User: The target is a MADS-box domain-containing protein from a flowering plant, and the binder is an 84-residue minibinder.

Target: MGRGKVELKRIENKINRQVTFAKRRNGLLKKAYELSVLCDAEVALIIFSARGKLYEFCSGPSITKTLERYDRCSYGAQEGKLAGNDTEVRRTIIREVIYHYR

Starting design: NFVEELSAFFDELIYFIEQVDDDDDDDDDDDDDKKYKIIVIIQGDFSDEAQKVIEKYKKKIKKAVKKAKKYKFKIILIIWPNNQ

A model of the two together, with the target as the first chain:
């Protein structure tokens, strides 16, 4: 009889941790939303969790369109003053994320 | 109040980095796969004060990532002014 009880306790502990993570994740996503609304800023937030899950917020029509617009704008503006060498690494990562959504 | 809301967002991000506890119970000493990647894109009109806050929080985020013991975090901040 102990085996069934131990299995249920493991499931309950896992569910409790998932609820706590969801609360933390939603708190961060809520702050991203508040920033976008209160400050008239375009905000996107993408979280790749340790378990391989993806979570996102986008103030615009879609995360993919925001990333594509950033990629296009940064390509044209990289001769300008938007960012230094780190922008190229960031663009590579952004293109990888866009590929994930296709 | 952009500076205040920006600071509040970064504070929440740092809290997430320092306090997140996924339901993975594996031994931390042997698991190099415990990684988070967080991408933040913010586009808007940034005052000089807001830019100083951004640079301050970039440093604070690096410190929080270094102090995080359970998860290796990769934080990508893309801060982008509006084009003319």
């Amino acid at each position: 009889m102990g085996r069934g009880k131990v299995e249920l306790k493991r499931i309950e502990n896992k569910i409790n941790r998932q609820v706590t993570f969801a609360k933390r994740r939603n708190g961060l996503l809520k702050k991203a939303y508040e920033l976008s609304v209160l400050c008239d800023a375009e905000v996107a937030l993408i979280i790749f969790s340790a378990r391989g899950k993806l979570y996102e917020f986008c103030s615009g029509p879609s995360i993919t369109k925001t990333l594509e617009r950033y990629d296009r704008c940064s390509y044209g503006a990289q001769e300008g003053k938007l960012a230094g060498n780190d922008t190229e690494v960031r663009r590579t990562i952004i293109r990888e994320v866009i590929y994930h959504y296709r | 109040n952009f500076v205040e809301e920006l600071s509040a967002f970064f504070d929440e991000l740092i809290y997430f980095i320092e306090q997140v506890d996924d339901d993975d119970d594996d031994d931390d000493d042997d698991d190099d796969d415990k990684k988070y990647k967080i991408i933040v894109i913010i586009q808007g009109d940034f005052s000089d004060e807001a830019q100083k806050v951004i640079e301050k929080y970039k440093k604070k985020i690096k410190k929080a990532v270094k102090k995080a013991k359970k998860y290796k975090f990769k934080i990508i901040l893309i801060i982008w002014p509006n084009n003319q």

How does the binder sit?

Advisor: Its first helix lays F2, F9 and F16 along the target helix running from F21 to C39. Its first strand pairs with the target strand from E42 to F48, and its second reaches target Y70 and I93. Every structure here, and whether each swap helps or hurts, comes from computation, with no experimental check.

User: Taking this design as the template, what do the binder swaps E5→K and K34→L do?

Advisor: Predicted binding is about the same. Lysine at position 5 rests against target L38 and C39 as glutamate does, and loop position 34 only grazes target A50 either way.

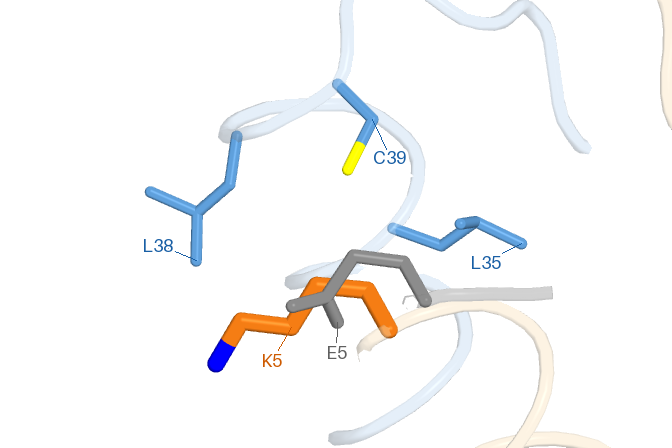
E5→K beside target L35, L38 and C39, with the old side chain gray, the new one orange and target residues blue. Dashes in these pictures mark polar contacts in a single prediction; the text goes by what most predictions agree on, which may be fewer bonds.

User: And I41→S, in the first strand?

Advisor: The modelled interaction holds steady. Serine gives up packing against target A44 and L67 but keeps the backbone hydrogen bond to A44, which may matter more.

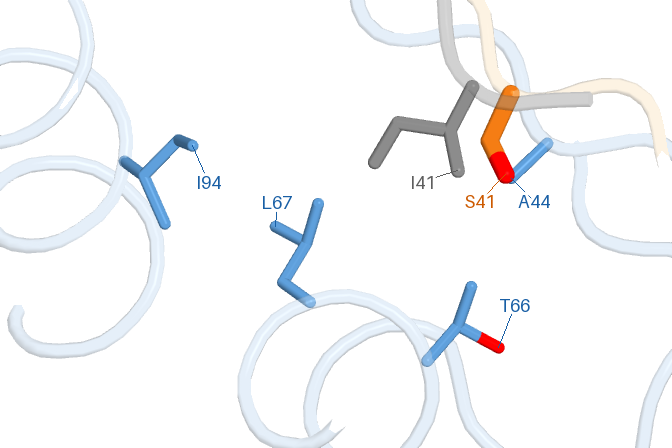
I41→S with target A44, T66, L67 and I94.

User: What about D23→A, in the loop after the first helix?

Advisor: Predicted binding is stronger, and this mutant becomes the template. Aspartate forms a salt bridge with target R51, whereas alanine nestles against R17 and T20. A small nonpolar group probably lets the loop settle against that helix.

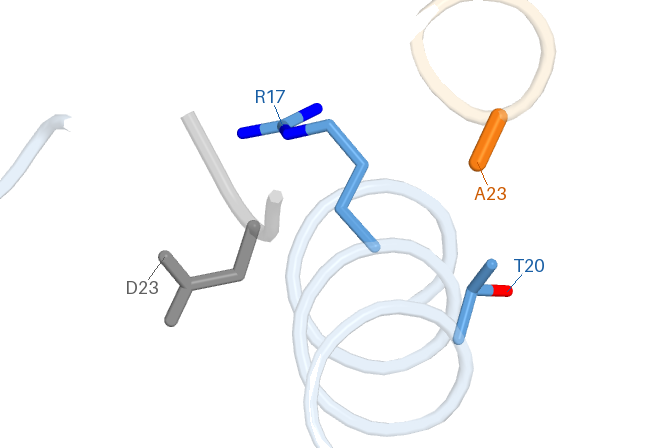
D23→A with target R17 and T20, the old binder overlaid on the new pose.

User: How does F9→M with Y36→V fare?

Advisor: There is little change in predicted binding. M9 keeps target K31 and A32 but loses L28, L35 and L45, while V36 keeps F21 but loses S49 and A50. New contacts elsewhere, including a salt bridge from binder K37 to target E96, may compensate.

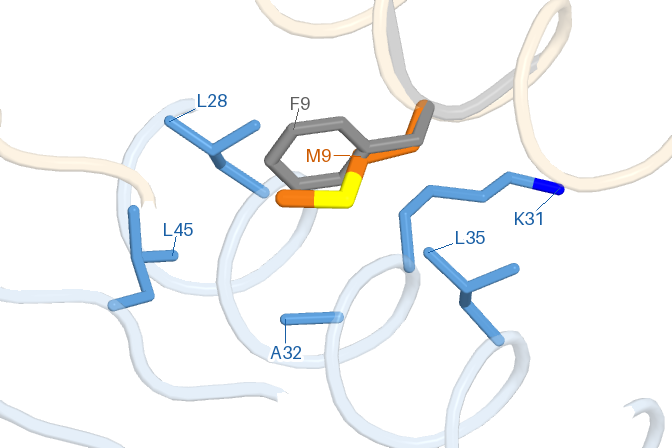
F9→M with target L28, K31, A32, L35 and L45.

User: Y15→F, in the first helix?

Advisor: The modelled interaction stays level. Either ring lies against target R24, so the hydroxyl appears dispensable.

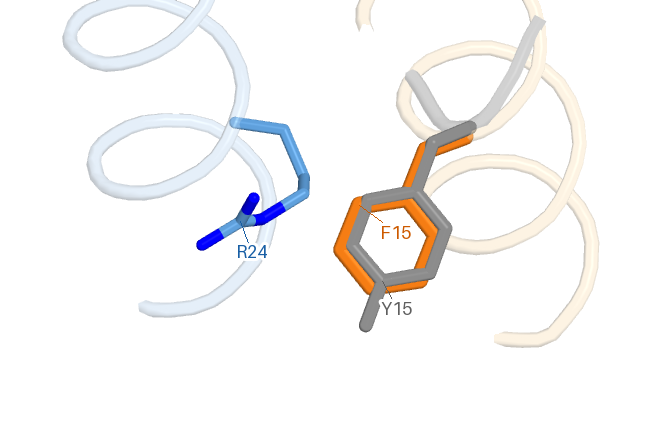
Y15→F with target R24.

User: Suppose A23→G comes with I41→T.

Advisor: The modelled interaction gets weaker. Glycine loses alanine's fit against target R17 and T20. Threonine trades A44 and T66 for Y70, losing the backbone bond to A44, and the pose shifts. A floppier loop or a disturbed strand could be responsible.

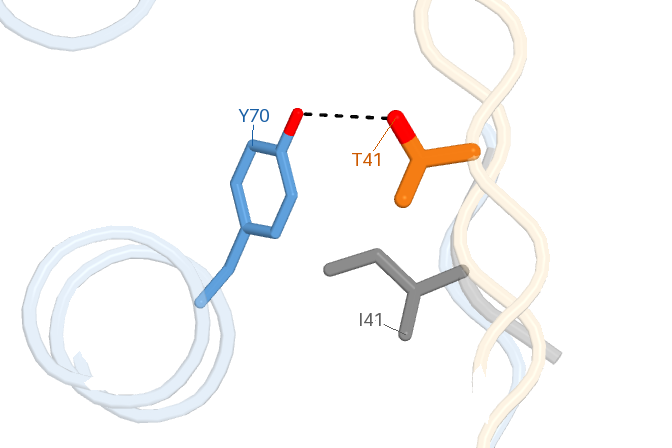
I41→T with target Y70, the old binder overlaid on the new pose.

User: What does I78→V do in the second strand?

Advisor: It leaves predicted binding much as it is. Valine is one carbon smaller but still reaches target Y70.

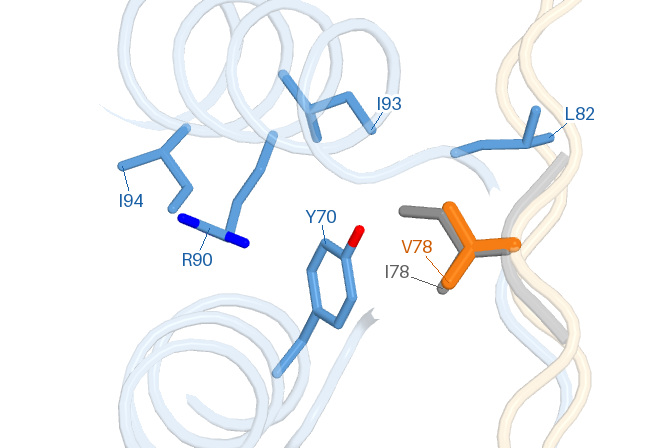
I78→V with target Y70, L82, R90, I93 and I94.

User: And A8→L with K35→E?

Advisor: Predicted binding hardly moves. Leucine meets target K31 just as alanine does, and position 35 only skims target F48, S49 and A50 with either charge.

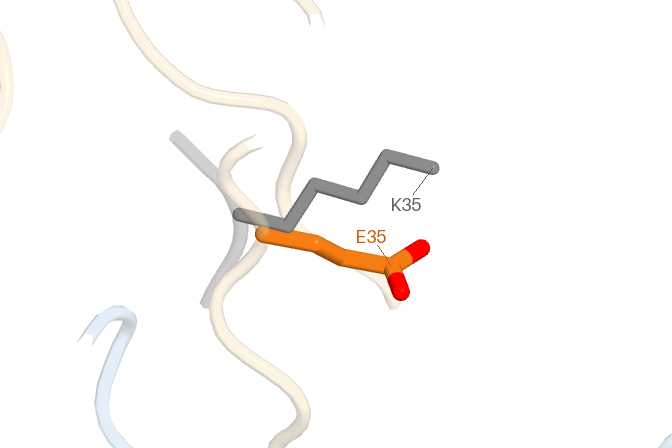
K35→E, with no target residue near enough to draw.

User: What happens with I39→M, in the first strand?

Advisor: The modelled interaction gets stronger, making this the new template. Methionine keeps the backbone bond to target I46 and the packing against I46 and I94, and adds R90 and I93. Its longer, flexible side chain seems to bridge the target's strand and its C-terminal helix better.

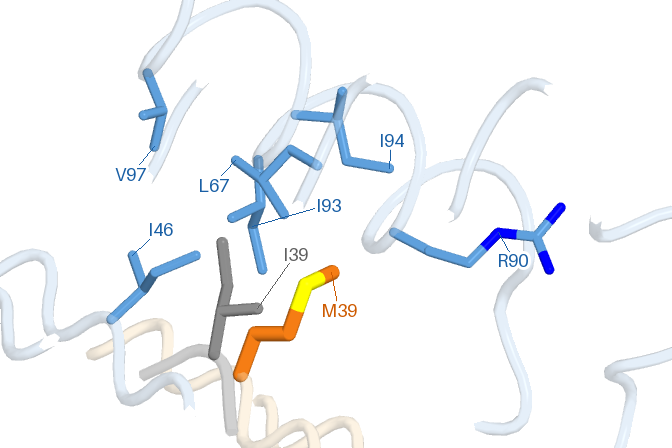
I39→M with target I46, L67, R90, I93, I94 and V97.

User: K74→F, in the second strand?

Advisor: Predicted binding is far weaker. Lysine lies against target V89, whereas phenylalanine meets F48 and I93 in a shifted pose. Binder positions 74 and 76 now form backbone bonds to target F48 and I46, the first strand's partners in the template, and binder L6 and A8 lose contacts. The ring may favor a competing, poorer arrangement.

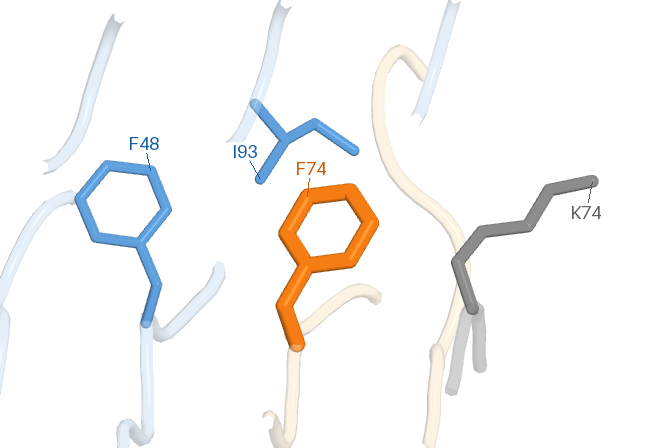
K74→F with target F48 and I93, the old binder overlaid on the new pose.

User: And its neighbor, I75→R?

Advisor: This weakens the modelled interaction. Isoleucine sits against target L82, while arginine meets V89 instead, and the hydrogen bond from binder Q43 to target R69 disappears. A charged side chain is probably a poor substitute beside that leucine.

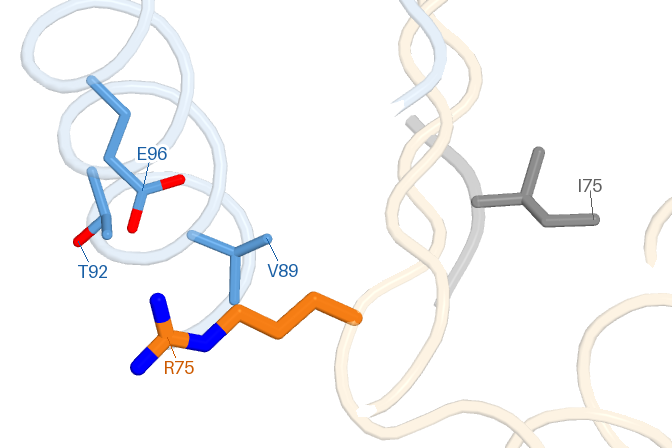
I75→R with target V89, T92 and E96, the old binder overlaid on the new pose.

User: What about N1→F with Y36→G?

Advisor: Predicted binding is weaker. F1 gains packing against target C39 and A41, but G36 has no side chain to cover F21, S49 and A50. Since valine is tolerated at 36 in an earlier mutant, the cost may lie in emptying the site or loosening the strand, though neither swap appears alone.

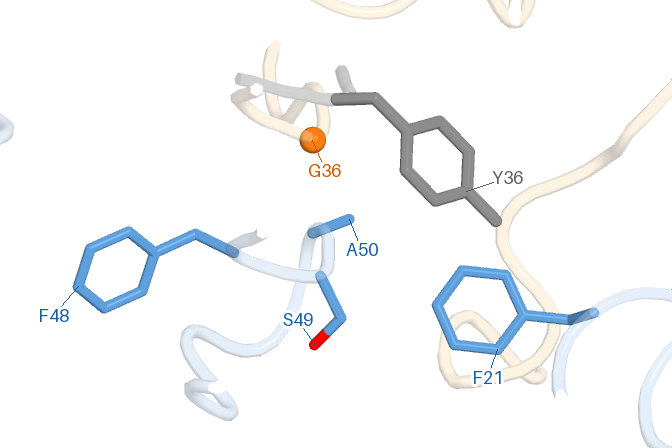
Y36→G with target F21, F48, S49 and A50.

User: And N1→R with I38→L?

Advisor: The modelled interaction gets weaker. Position 1 still just brushes target C39, and position 38 still meets I47, so their own contacts don't explain it. Elsewhere, binder L6 loses target L35, and binder K37 loses its packing against F48.

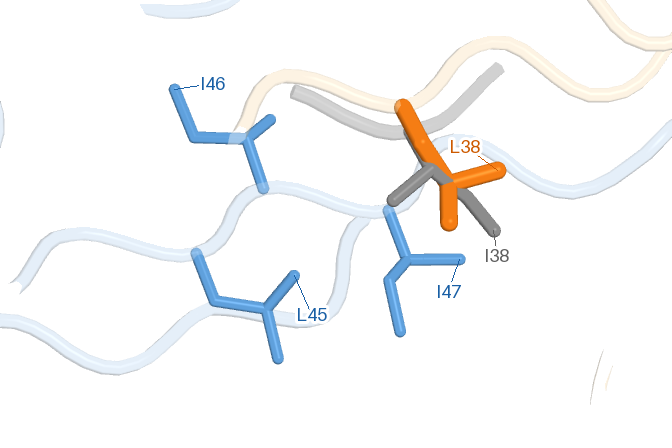
I38→L with target L45, I46 and I47.

User: D22→M, at the end of the first helix?

Advisor: Predicted binding is essentially unchanged. Neither side chain makes a lasting contact with the target.

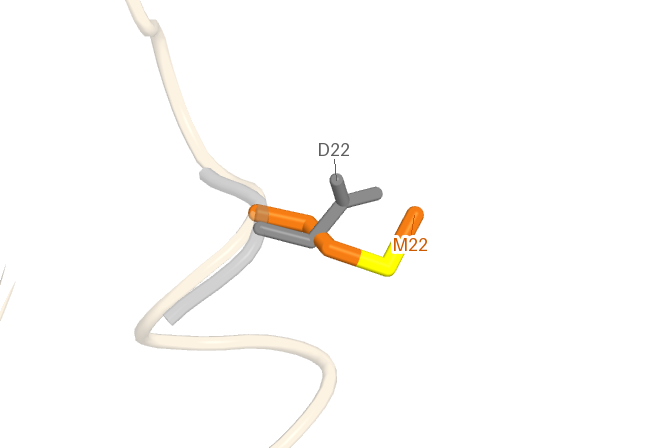
D22→M, with no target residue near enough to draw.

User: What does K58→L do in the second helix?

Advisor: It makes little difference to the modelled interaction. Lysine lies along target G80 and L82, while leucine only grazes L82. Binder K62 picks up L82, perhaps offsetting the loss.

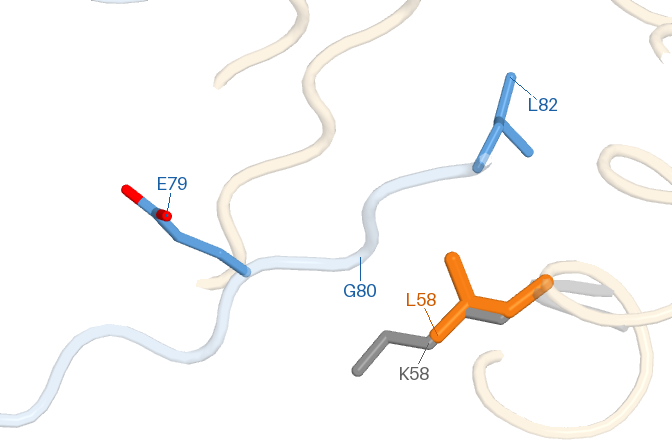
K58→L with target E79, G80 and L82.

User: How about Q43→R with K62→N?

Advisor: Predicted binding is stronger, and both swaps enter the template. N62 rests against target L82, where lysine has no stable contact, and binder F9 gains target L45. R43 keeps the backbone bond to target E42 but replaces a hydrogen bond to R69 with a nearby like charge. That looks unfavorable, so the contacts explain the gain only partly, and neither swap can take the credit alone.

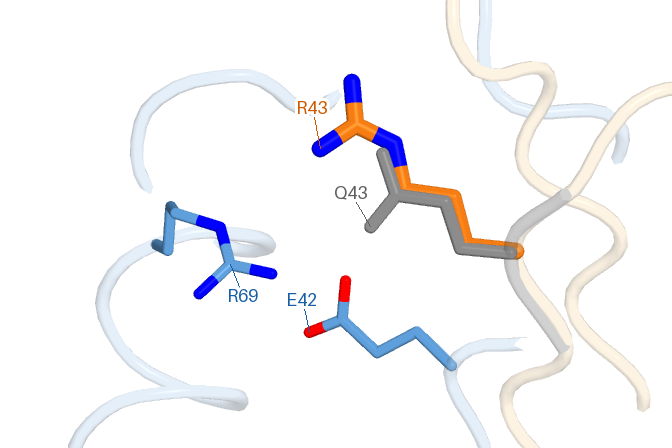
Q43→R with target E42 and R69.

User: What if M39→I restores the original residue there?

Advisor: The modelled interaction gets weaker. Isoleucine keeps target I46 and I93 but loses R90 and I94, supporting the idea that methionine's reach matters.

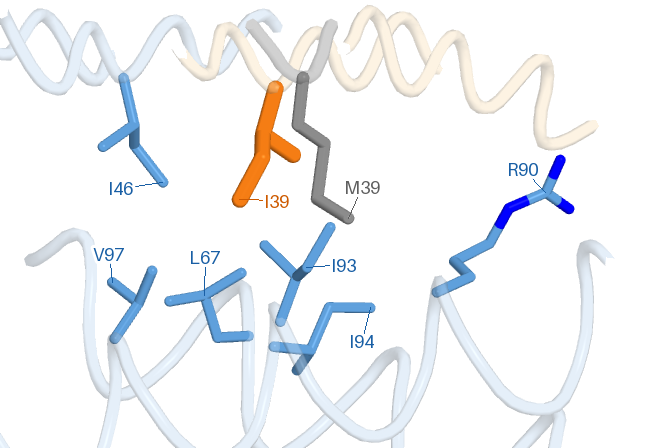
M39→I with target I46, L67, R90, I93, I94 and V97.

User: And Y71→E with I75→M?

Advisor: Predicted binding is weaker. Glutamate loses tyrosine's contact with target A50, and methionine leaves L82 and merely skims A83, G84 and N85. Binder A23 also loses target R17 and T20. Either swap could be responsible.

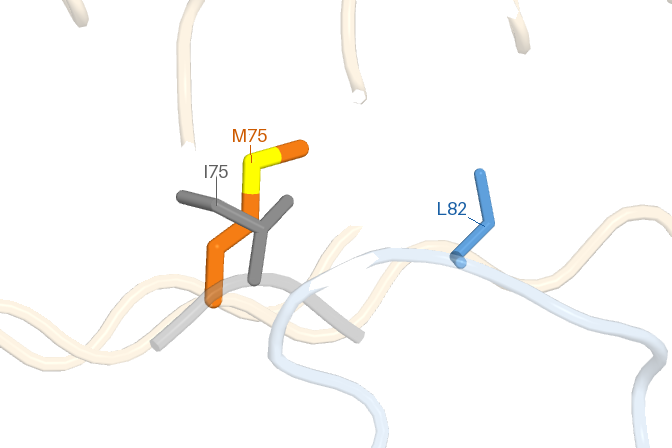
I75→M with target L82.

User: Which design comes out best overall?

Advisor: The template carrying D23→A, I39→M, Q43→R and K62→N. Its predicted binding is far stronger than the starting design's, and its interface is modelled with confidence.

Final design: NFVEELSAFFDELIYFIEQVDDADDDDDDDDDDKKYKIMVIIRGDFSDEAQKVIEKYKKKINKAVKKAKKYKFKIILIIWPNNQ

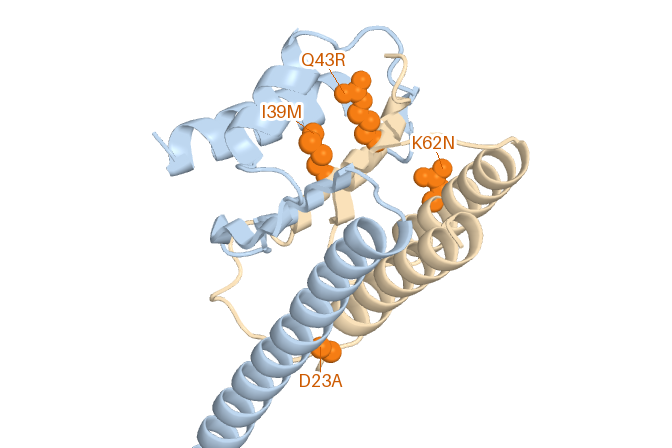
The final complex, with the target pale blue, the binder pale orange and the side chains changed from the start as orange spheres.

User: So what does this target want from a binder?

Advisor: The predictions favor a nonpolar helix face, here F2, F9 and F16, against the target's F21 to C39 helix, beside a strand whose positions 37, 39, 41 and 43 form backbone bonds to the target's strand. The clearest side-chain preferences are a long, flexible, nonpolar methionine at 39, reaching target I46, R90, I93 and I94, and a small alanine at 23, against target R17 and T20. They also favor isoleucine at 75 beside target L82, lysine at 74, and R43 and N62 as a pair.

Binder positions 5, 8, 15, 22, 34, 35, 58 and 78 tolerate the swaps tried, as do 9, 36 and 41 in some mutants. The predictions argue against phenylalanine at 74 and arginine at 75. Glycine at 23 or 36, leucine at 38 and glutamate at 71 also call for caution, though each appears only alongside a second swap.